# Editing a nanobody against a Dyadobacter phosphodiesterase

The target is acyl carrier protein phosphodiesterase from Dyadobacter: MNFLAHLLLSGDNERVILGNYAGDFIKGRLTVERTVNWDQDYLLGLRLHRYIDSFTDAHPAVREAKKMVSRLFGKLSGIIIDIYFDYFLAKHFFEISGQDLTFYAQQMYGVIERNENFLPAEMKPMLRSMIRQDWLAGYATFEGIDLTFQRMSGRASYLEPIRYAGLELRENELFYEKCFLQFYPQLSLAADNFIRTGHS

Starting nanobody, numbered sequentially along its chain: QVQLVESGGGMVQPGGSLRLSCAASGFSISSFFMSWVRRAPGKGPEWVSYISGKIGLTIYADSVKGRFTISRDNAKNTLYLQMNSLKPEDTALYYCARVRLVGGKDNVYWGQGTQVTVSS

The predicted pose of the binder on its target:
């Protein structure tokens, strides 16, 4: 899953939200020695991020979606499916969350800004762009998804092929939507249980 | 005032069928994920089936696939669970639920439940 799903699945605790938001940018094992003095809710958010990614990668519906995408994009299928699924999350956001997407996006930008000191320095320019361009609300449209792929394709040369991945989403939208709707309720339940118990 | 009222439970022999109903009020069932959940004696809740609000896509637990069918009537604002080929292990209190698919807090509205008992 990408930014929107990670934020929504974190609940209302601002430090859990921050840990989940930053999760891809915090590398290495989260050993007791490394993390003994960290904010424990932030650490829970980091662990939740990794749990969500692991659960997602193992799910049969996600594997079917990745198989379809890998015909065109090979090993980049995981990155692409994460963005496709944030599109469907955004598209169905009120049905899924009971909240308006635009309002939720502004709330989350506020949460992240208030806690910006928890973010790795490399994320701060990205946060400015995310807020200015309203990336979270943008996931709800093909135009916003195309811009997301363009931005990601520029991050490394091996990512360049994904710049056109929005075309596959448009052509096979119903297939990917069924995969998302089969997958996401189970992810949501698993993430909720992880937060309640502090583990998987 | 959100209300969910389940009905249609009862006693049935193995191999039998039942149809559960859930009358919803205070919201439109076509606007939310709706679910059937069951609680067997001595066990925690088990998700049985979901139906998505707009598309009506249905999802089933492996234990009930091919035997149970979730459906709805939007005009009556009513959710259904058709249960066929019932087994003793299907004995449980069955709940209708409106589900928010978010993390970190109680995101489910429940009915009171209807008892299903499968025994010879």
């Amino acid at each position: 899953m990408n930014f929107l799903a990670h934020l929504l699945l974190s609940g209302d605790n601002e430090r859990v939200i921050l840990g989940n938001y930053a999760g891809d940018f915090i590398k290495g094992r989260l050993t007791v020695e490394r993390t003994v003095n960290w904010d424990q809710d932030y650490l829970l958010g980091l662990r939740l991020h990794r749990y969500i990614d692991s659960f997602t990668d193992a799910h049969p519906a996600v594997r079917e979606a990745k198989k379809m995408v890998s015909r065109l994009f090979g090993k980049l299928s995981g990155i692409i499916i994460d963005i496709y699924f944030d599109y469907f999350l955004a598209k169905h956001f009120f049905e899924i969350s009971g909240q308006d997407l635009t309002f939720y996006a502004q709330q989350m930008y506020g949460v992240i800004e208030r806690n910006e000191n928890f973010l790795p320095a490399e994320m701060k320019p990205m946060l400015r762009s995310m807020i200015r361009q309203d990336w979270l609300a943008g996931y709800a449209t093909f135009e916003g998804i195309d811009l997301t792929f363009q931005r990601m394709s520029g991050r490394a040369s091996y990512l360049e092929p994904i710049r056109y991945a929005g075309l596959e989403l448009r052509e096979n939208e119903l297939f990917y939507e069924k995969c998302f709707l089969q997958f996401y309720p189970q992810l949501s339940l698993a993430a909720d249980n992880f937060i309640r118990t502090g583990h998987s | 005032q959100v209300q969910l009222v389940e009905s249609g439970g009862g006693m049935v022999q193995p191999g039998g069928s039942l149809r559960l109903s859930c009358a919803a009020s205070g919201f439109s069932i076509s606007s939310f994920f709706m679910s059937w959940v069951r609680r067997a004696p001595g066990k925690g809740p088990e998700w049985v089936s979901y139906i998505s609000g707009k598309i009506g896509l249905t999802i089933y637990a492996d234990s009930v696939k091919g035997r149970f069918t979730i459906s709805r009537d939007n005009a009556k604002n009513t959710l259904y669970l058709q249960m066929n080929s019932l087994k003793p292990e299907d004995t449980a209190l069955y709940y209708c639920a409106r589900v928010r698919l978010v993390g970190g807090k109680d995101n489910v509205y429940w009915g009171q439940g209807t008892q299903v008992t499968v025994s010879s």

All structures and binding effects here are computed rather than measured.

## Round 1: Y to F at position 50, L to Q at position 101

Problem: Do these edits loosen the binder's predicted hold on the target?

Solution: Yes, greatly. In the parent (the best design so far), Y50 rests on target P185. Binder L101 packs against target Y184, P185 and S188, and its backbone hydrogen-bonds to I96, Y184 and S188. The variant cannot be placed reliably, and neither edit can be blamed alone.

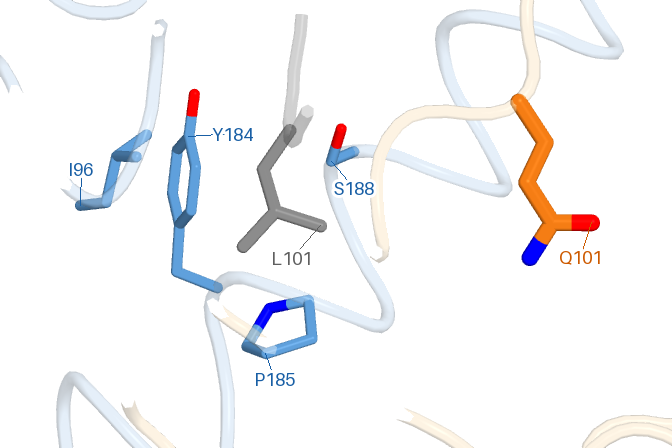
L to Q at position 101, overlaid on the parent's pose: old side chain gray, new orange, and target I96, Y184, P185 and S188 blue. These views use one predicted model apiece and draw its polar contacts as dashes; the text goes by what most predictions agree on, which may be fewer bonds.

## Round 2: L to R at position 57

Problem: Where does this variant land relative to the parent in predicted binding?

Solution: Far below it. Binder L57 lies against target K178 and L181. No dependable pose emerges for arginine, but its positive charge may be unwelcome beside a lysine and a leucine.

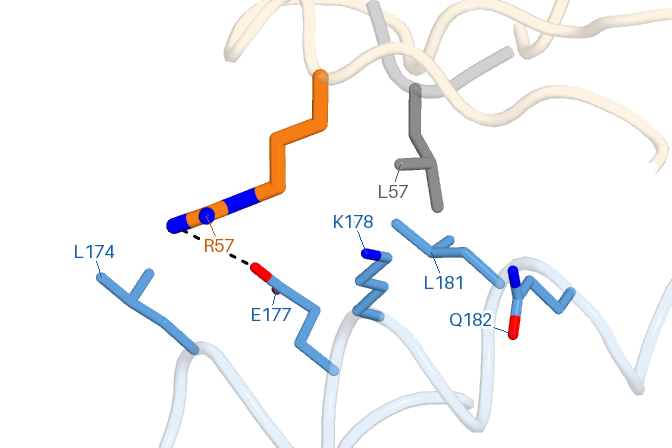
L to R at position 57, with target K178, L181 and Q182.

## Round 3: G to Y at position 53, L to H at position 101

Problem: What is the expected effect on binding?

Solution: Likely severely impaired. The backbone of binder G53 hydrogen-bonds to target E95, while L101 sits against target Y184 and P185. Either new ring might disturb that fit, but the variant's placement is uncertain and the edits cannot be separated.

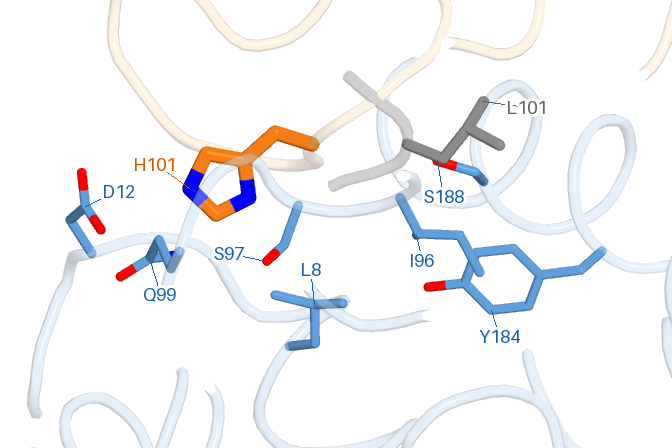
L to H at position 101, with target I96, Y184 and S188.

## Round 4: R to L at position 100

Problem: Is complex formation predicted to be favored or disfavored?

Solution: Strongly favored, and this variant becomes the parent. Both side chains touch target S97, so the contacts don't explain the gain. Leucine may simply be cheaper to shield from water than charged arginine.

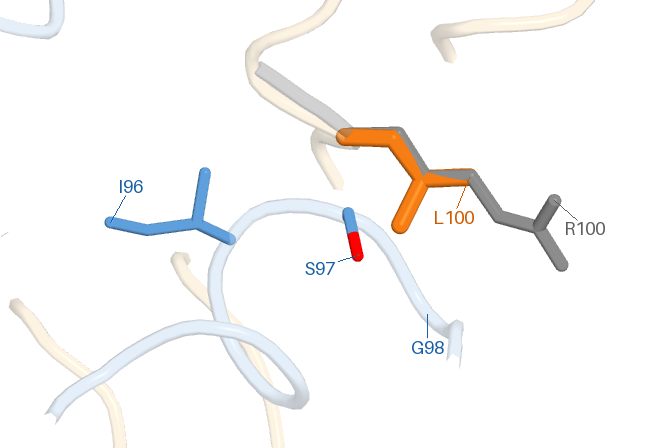
R to L at position 100, with target I96, S97 and G98.

## Round 5: V to Y at position 102

Problem: This variant and the parent should bind about equally. True or false?

Solution: False; the variant is predicted to bind far worse. Binder V102 nestles against target L8 and S97. Tyrosine keeps the L8 contact and a backbone hydrogen bond to target S188, but loses S97. Its ring is probably too bulky for this spot.

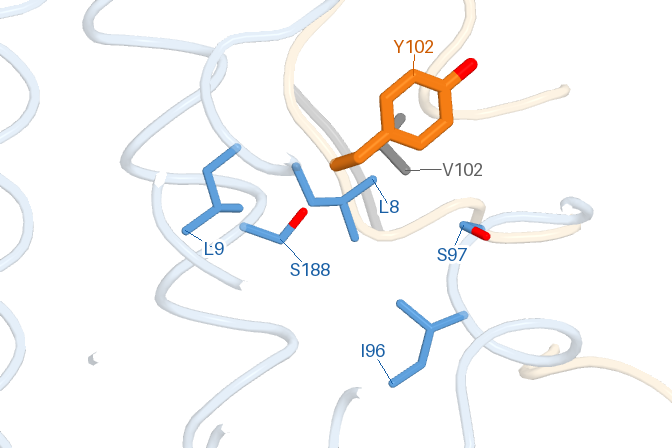
V to Y at position 102, with target L8, S97 and S188.

## Round 6: G to D at position 104

Problem: Does this edit leave predicted binding better or worse?

Solution: Far worse. The backbone of binder G104 hydrogen-bonds to target D192 and R196. Aspartate gives up those bonds and brings a negative charge near target D12, which likely repels it. Binder G103 also loses its backbone bond to target L8.

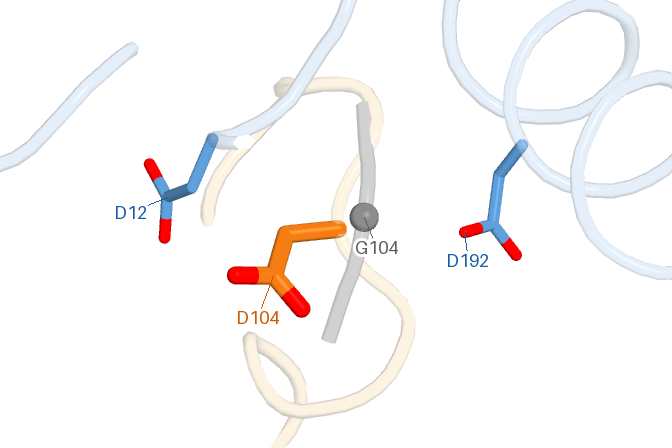
G to D at position 104, with target D12 and D192.

## Round 7: G to R at position 103

Problem: Does arginine here weaken the modelled grip?

Solution: Yes. It trades glycine's backbone bond with target L8 for packing against target D192 and I195. Meanwhile, binder L101, V102 and G104 lose backbone hydrogen bonds to target Y184, S188 and D192, respectively, suggesting that the long side chain displaces this loop, CDR3.

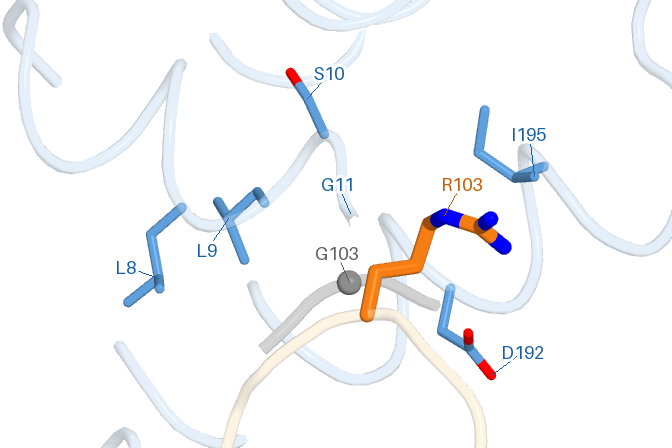
G to R at position 103, with target L8, D192 and I195.

## Round 8: L to R at position 101

Problem: Where does this variant rank against the parent?

Solution: Far below it in predicted binding, with no trustworthy pose. This time L101 changes alone, which supports the idea that the patch around target Y184 and P185 prefers a nonpolar partner. The glutamine and histidine variants fit that reading.

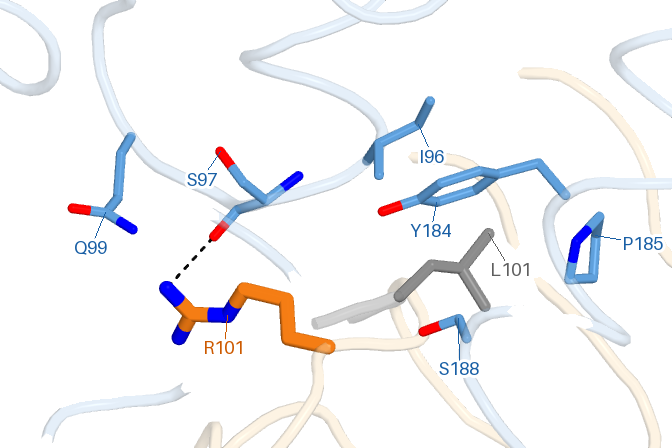
L to R at position 101, with target I96, Y184, P185 and S188.

## Round 9: K to L at position 54, G to P at position 103

Problem: What binding outcome should we expect from this pair?

Solution: Likely improved, and both edits carry forward. Binder L54 keeps lysine's backbone bond to target E95 and adds packing against K91 and H92, plausibly easier without a positive charge. Binder P103 exchanges glycine's bond to target L8 for contacts with L9, D192 and I195.

Elsewhere, binder S31 reaches target F94, binder F33 and Y50 leave target P185, and binder L101 stops packing against target S188. Neither edit can claim the gain alone.

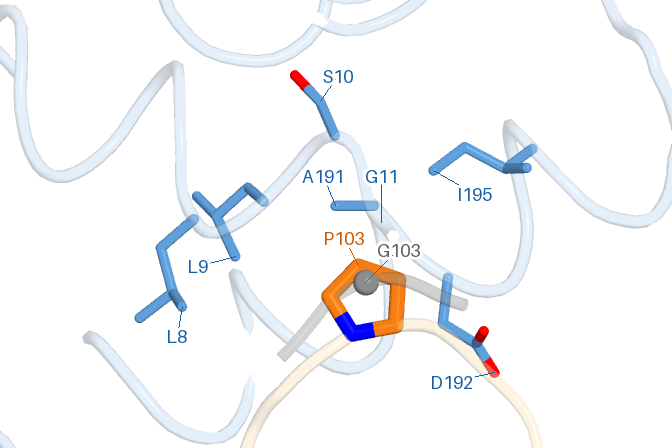
G to P at position 103, with target L9, D192 and I195.

## Round 10: L to F at position 57

Problem: Does this edit favor or disfavor the modelled complex?

Solution: It favors it, so F57 joins the parent. The ring retains leucine's contacts with target K178 and L181 and extends to Q182, although binder F33 loses touch with L181. A broader uncharged surface seems to suit this helix, unlike the earlier arginine.

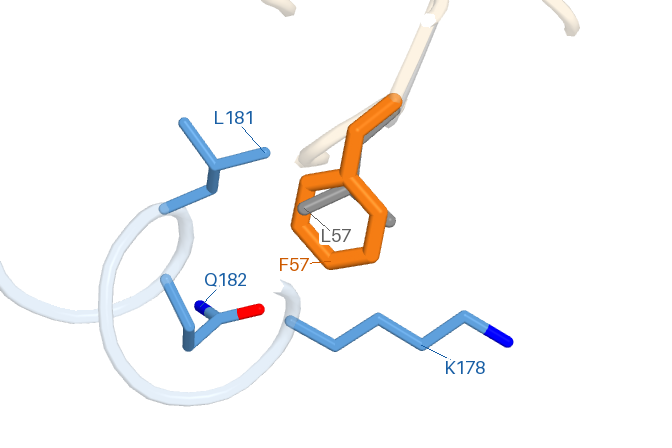
L to F at position 57, with target K178, L181 and Q182.

## Round 11: P to N at position 103

Problem: True or false: asparagine and proline give about equal predicted binding?

Solution: False; asparagine does worse. It still touches target D192 and I195 but misses L9, and binder L101 loses its hydrogen bond to target Y184. Proline's rigid, nonpolar ring may seat the loop better.

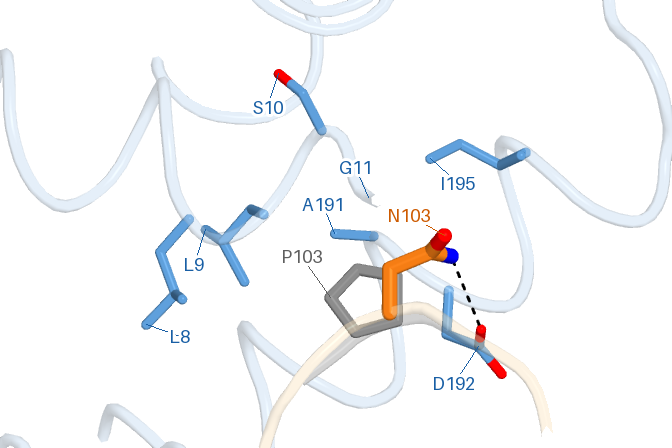
P to N at position 103, with target L9, D192 and I195.

## Round 12: V to I at position 99

Problem: Is binding expected to get better or worse?

Solution: Neither; it looks about equal, and the parent keeps V99. Both residues only graze target E95, so the extra carbon apparently has little to act on.

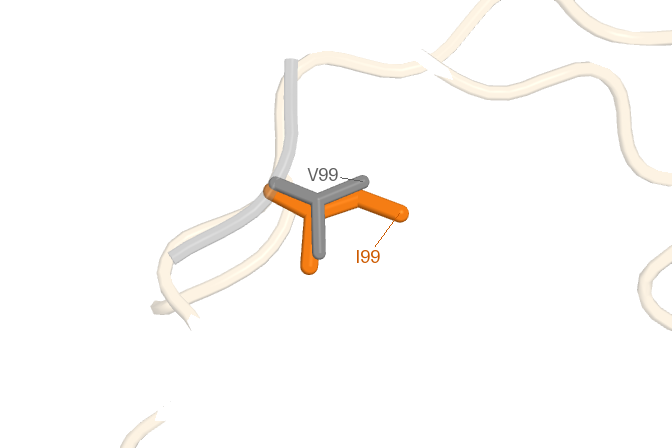
V to I at position 99, with no target residue close enough to draw.

## Round 13: P to Y at position 103

Problem: Does tyrosine here reduce the computed hold?

Solution: Yes. It keeps target D192 and I195 and reaches G11 and R196, but leaves L9. Binder S52 gains contact with target L181, while binder L101 and G104 lose backbone bonds to target Y184 and D192. The added packing seems not to repay those losses.

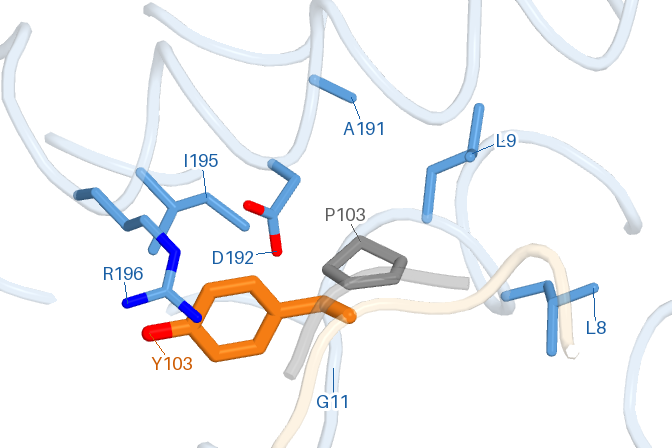
P to Y at position 103, with target G11, D192, I195 and R196.

## Round 14: P to K at position 103

Problem: Where does lysine put predicted binding relative to the parent?

Solution: Below it. Lysine touches target G11, D192 and I195 but forms no salt bridge with D192 and gives up L9. As with tyrosine, binder S52 meets target L181 and the same two backbone bonds disappear, again suggesting an unseated loop.

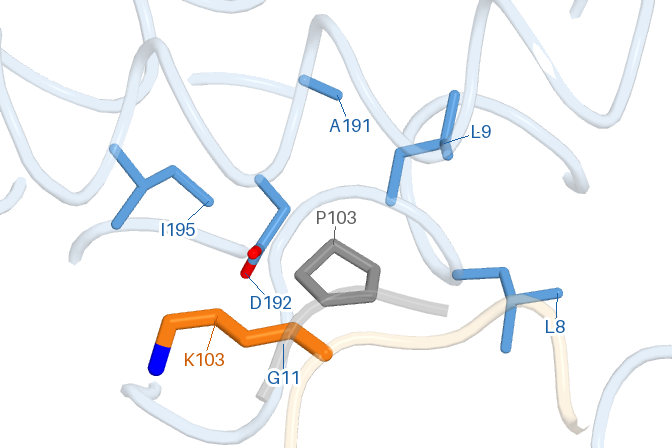
P to K at position 103, with target G11, D192 and I195.

## Round 15: F to L at position 57, V to R at position 99

Problem: What is the binding forecast for these edits?

Solution: Likely impaired. Binder L57 loses the ring's contact with target Q182, and R99 merely brushes target E95 and L189. Binder F33 regains target L181, and binder Y50 and S52 form hydrogen bonds to the target's L181 backbone and E95, respectively, yet these fall short. Undoing round 10 probably contributes; arginine's own effect is unknown.

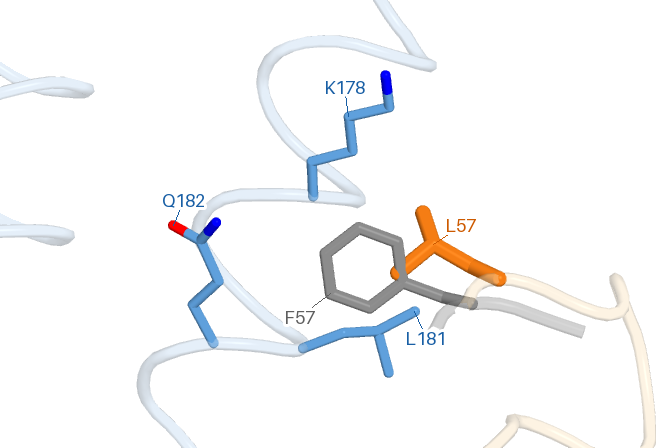
F to L at position 57, with target K178, L181 and Q182.

## Round 16: F to N at position 32

Problem: Is complex formation expected to be favored or disfavored?

Solution: Disfavored. Binder F32 leans against target F94, whereas asparagine only skims target E95. Losing the contact between two aromatic side chains is the likely cost.

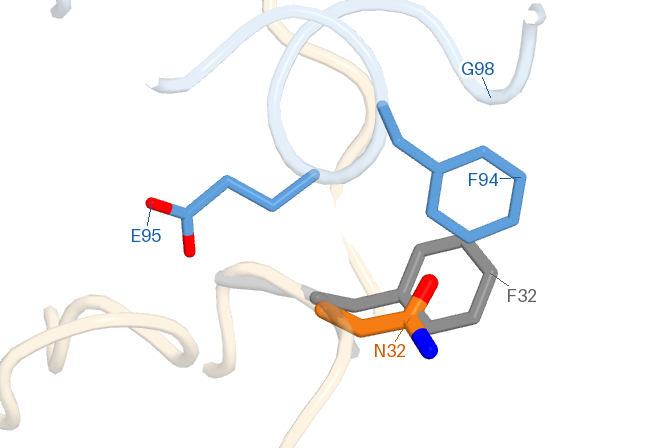
F to N at position 32, with target F94, E95 and G98.

## The final design

The best design comes from round 10 and is predicted to bind far better than the start. It carries K to L at position 54, L to F at position 57, R to L at position 100 and G to P at position 103.

Final sequence: QVQLVESGGGMVQPGGSLRLSCAASGFSISSFFMSWVRRAPGKGPEWVSYISGLIGFTIYADSVKGRFTISRDNAKNTLYLQMNSLKPEDTALYYCARVLLVPGKDNVYWGQGTQVTVSS

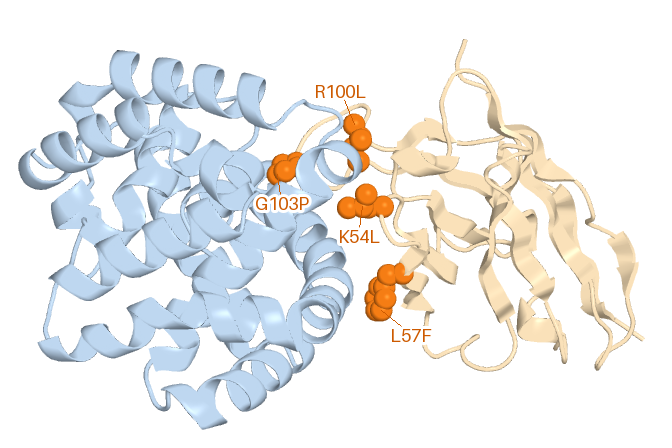
The final complex, with the target pale blue, the binder pale orange and side chains that differ from the start as orange spheres.

## What this target wants

The predictions favor a compact, largely nonpolar CDR3 whose backbone hydrogen-bonds to target I96, Y184 and D192. That means binder L100 beside target S97, L101 on target Y184 and P185, a modest V102 against target L8, P103 by target L9 and I195, and glycine at 104.

Outside CDR3, they favor aromatic rings at binder position 32, facing target F94, and at 57, spanning target K178, L181 and Q182. Binder L54 appears to suit target K91 and H92, though it is never tested alone.

They disfavor arginine at binder positions 57, 100 and 101, bulk at 102, large or polar side chains at 103, and negative charge near target D12. Extra side-chain contacts appear to be a poor trade when they cost binder L101 its backbone bond to target Y184.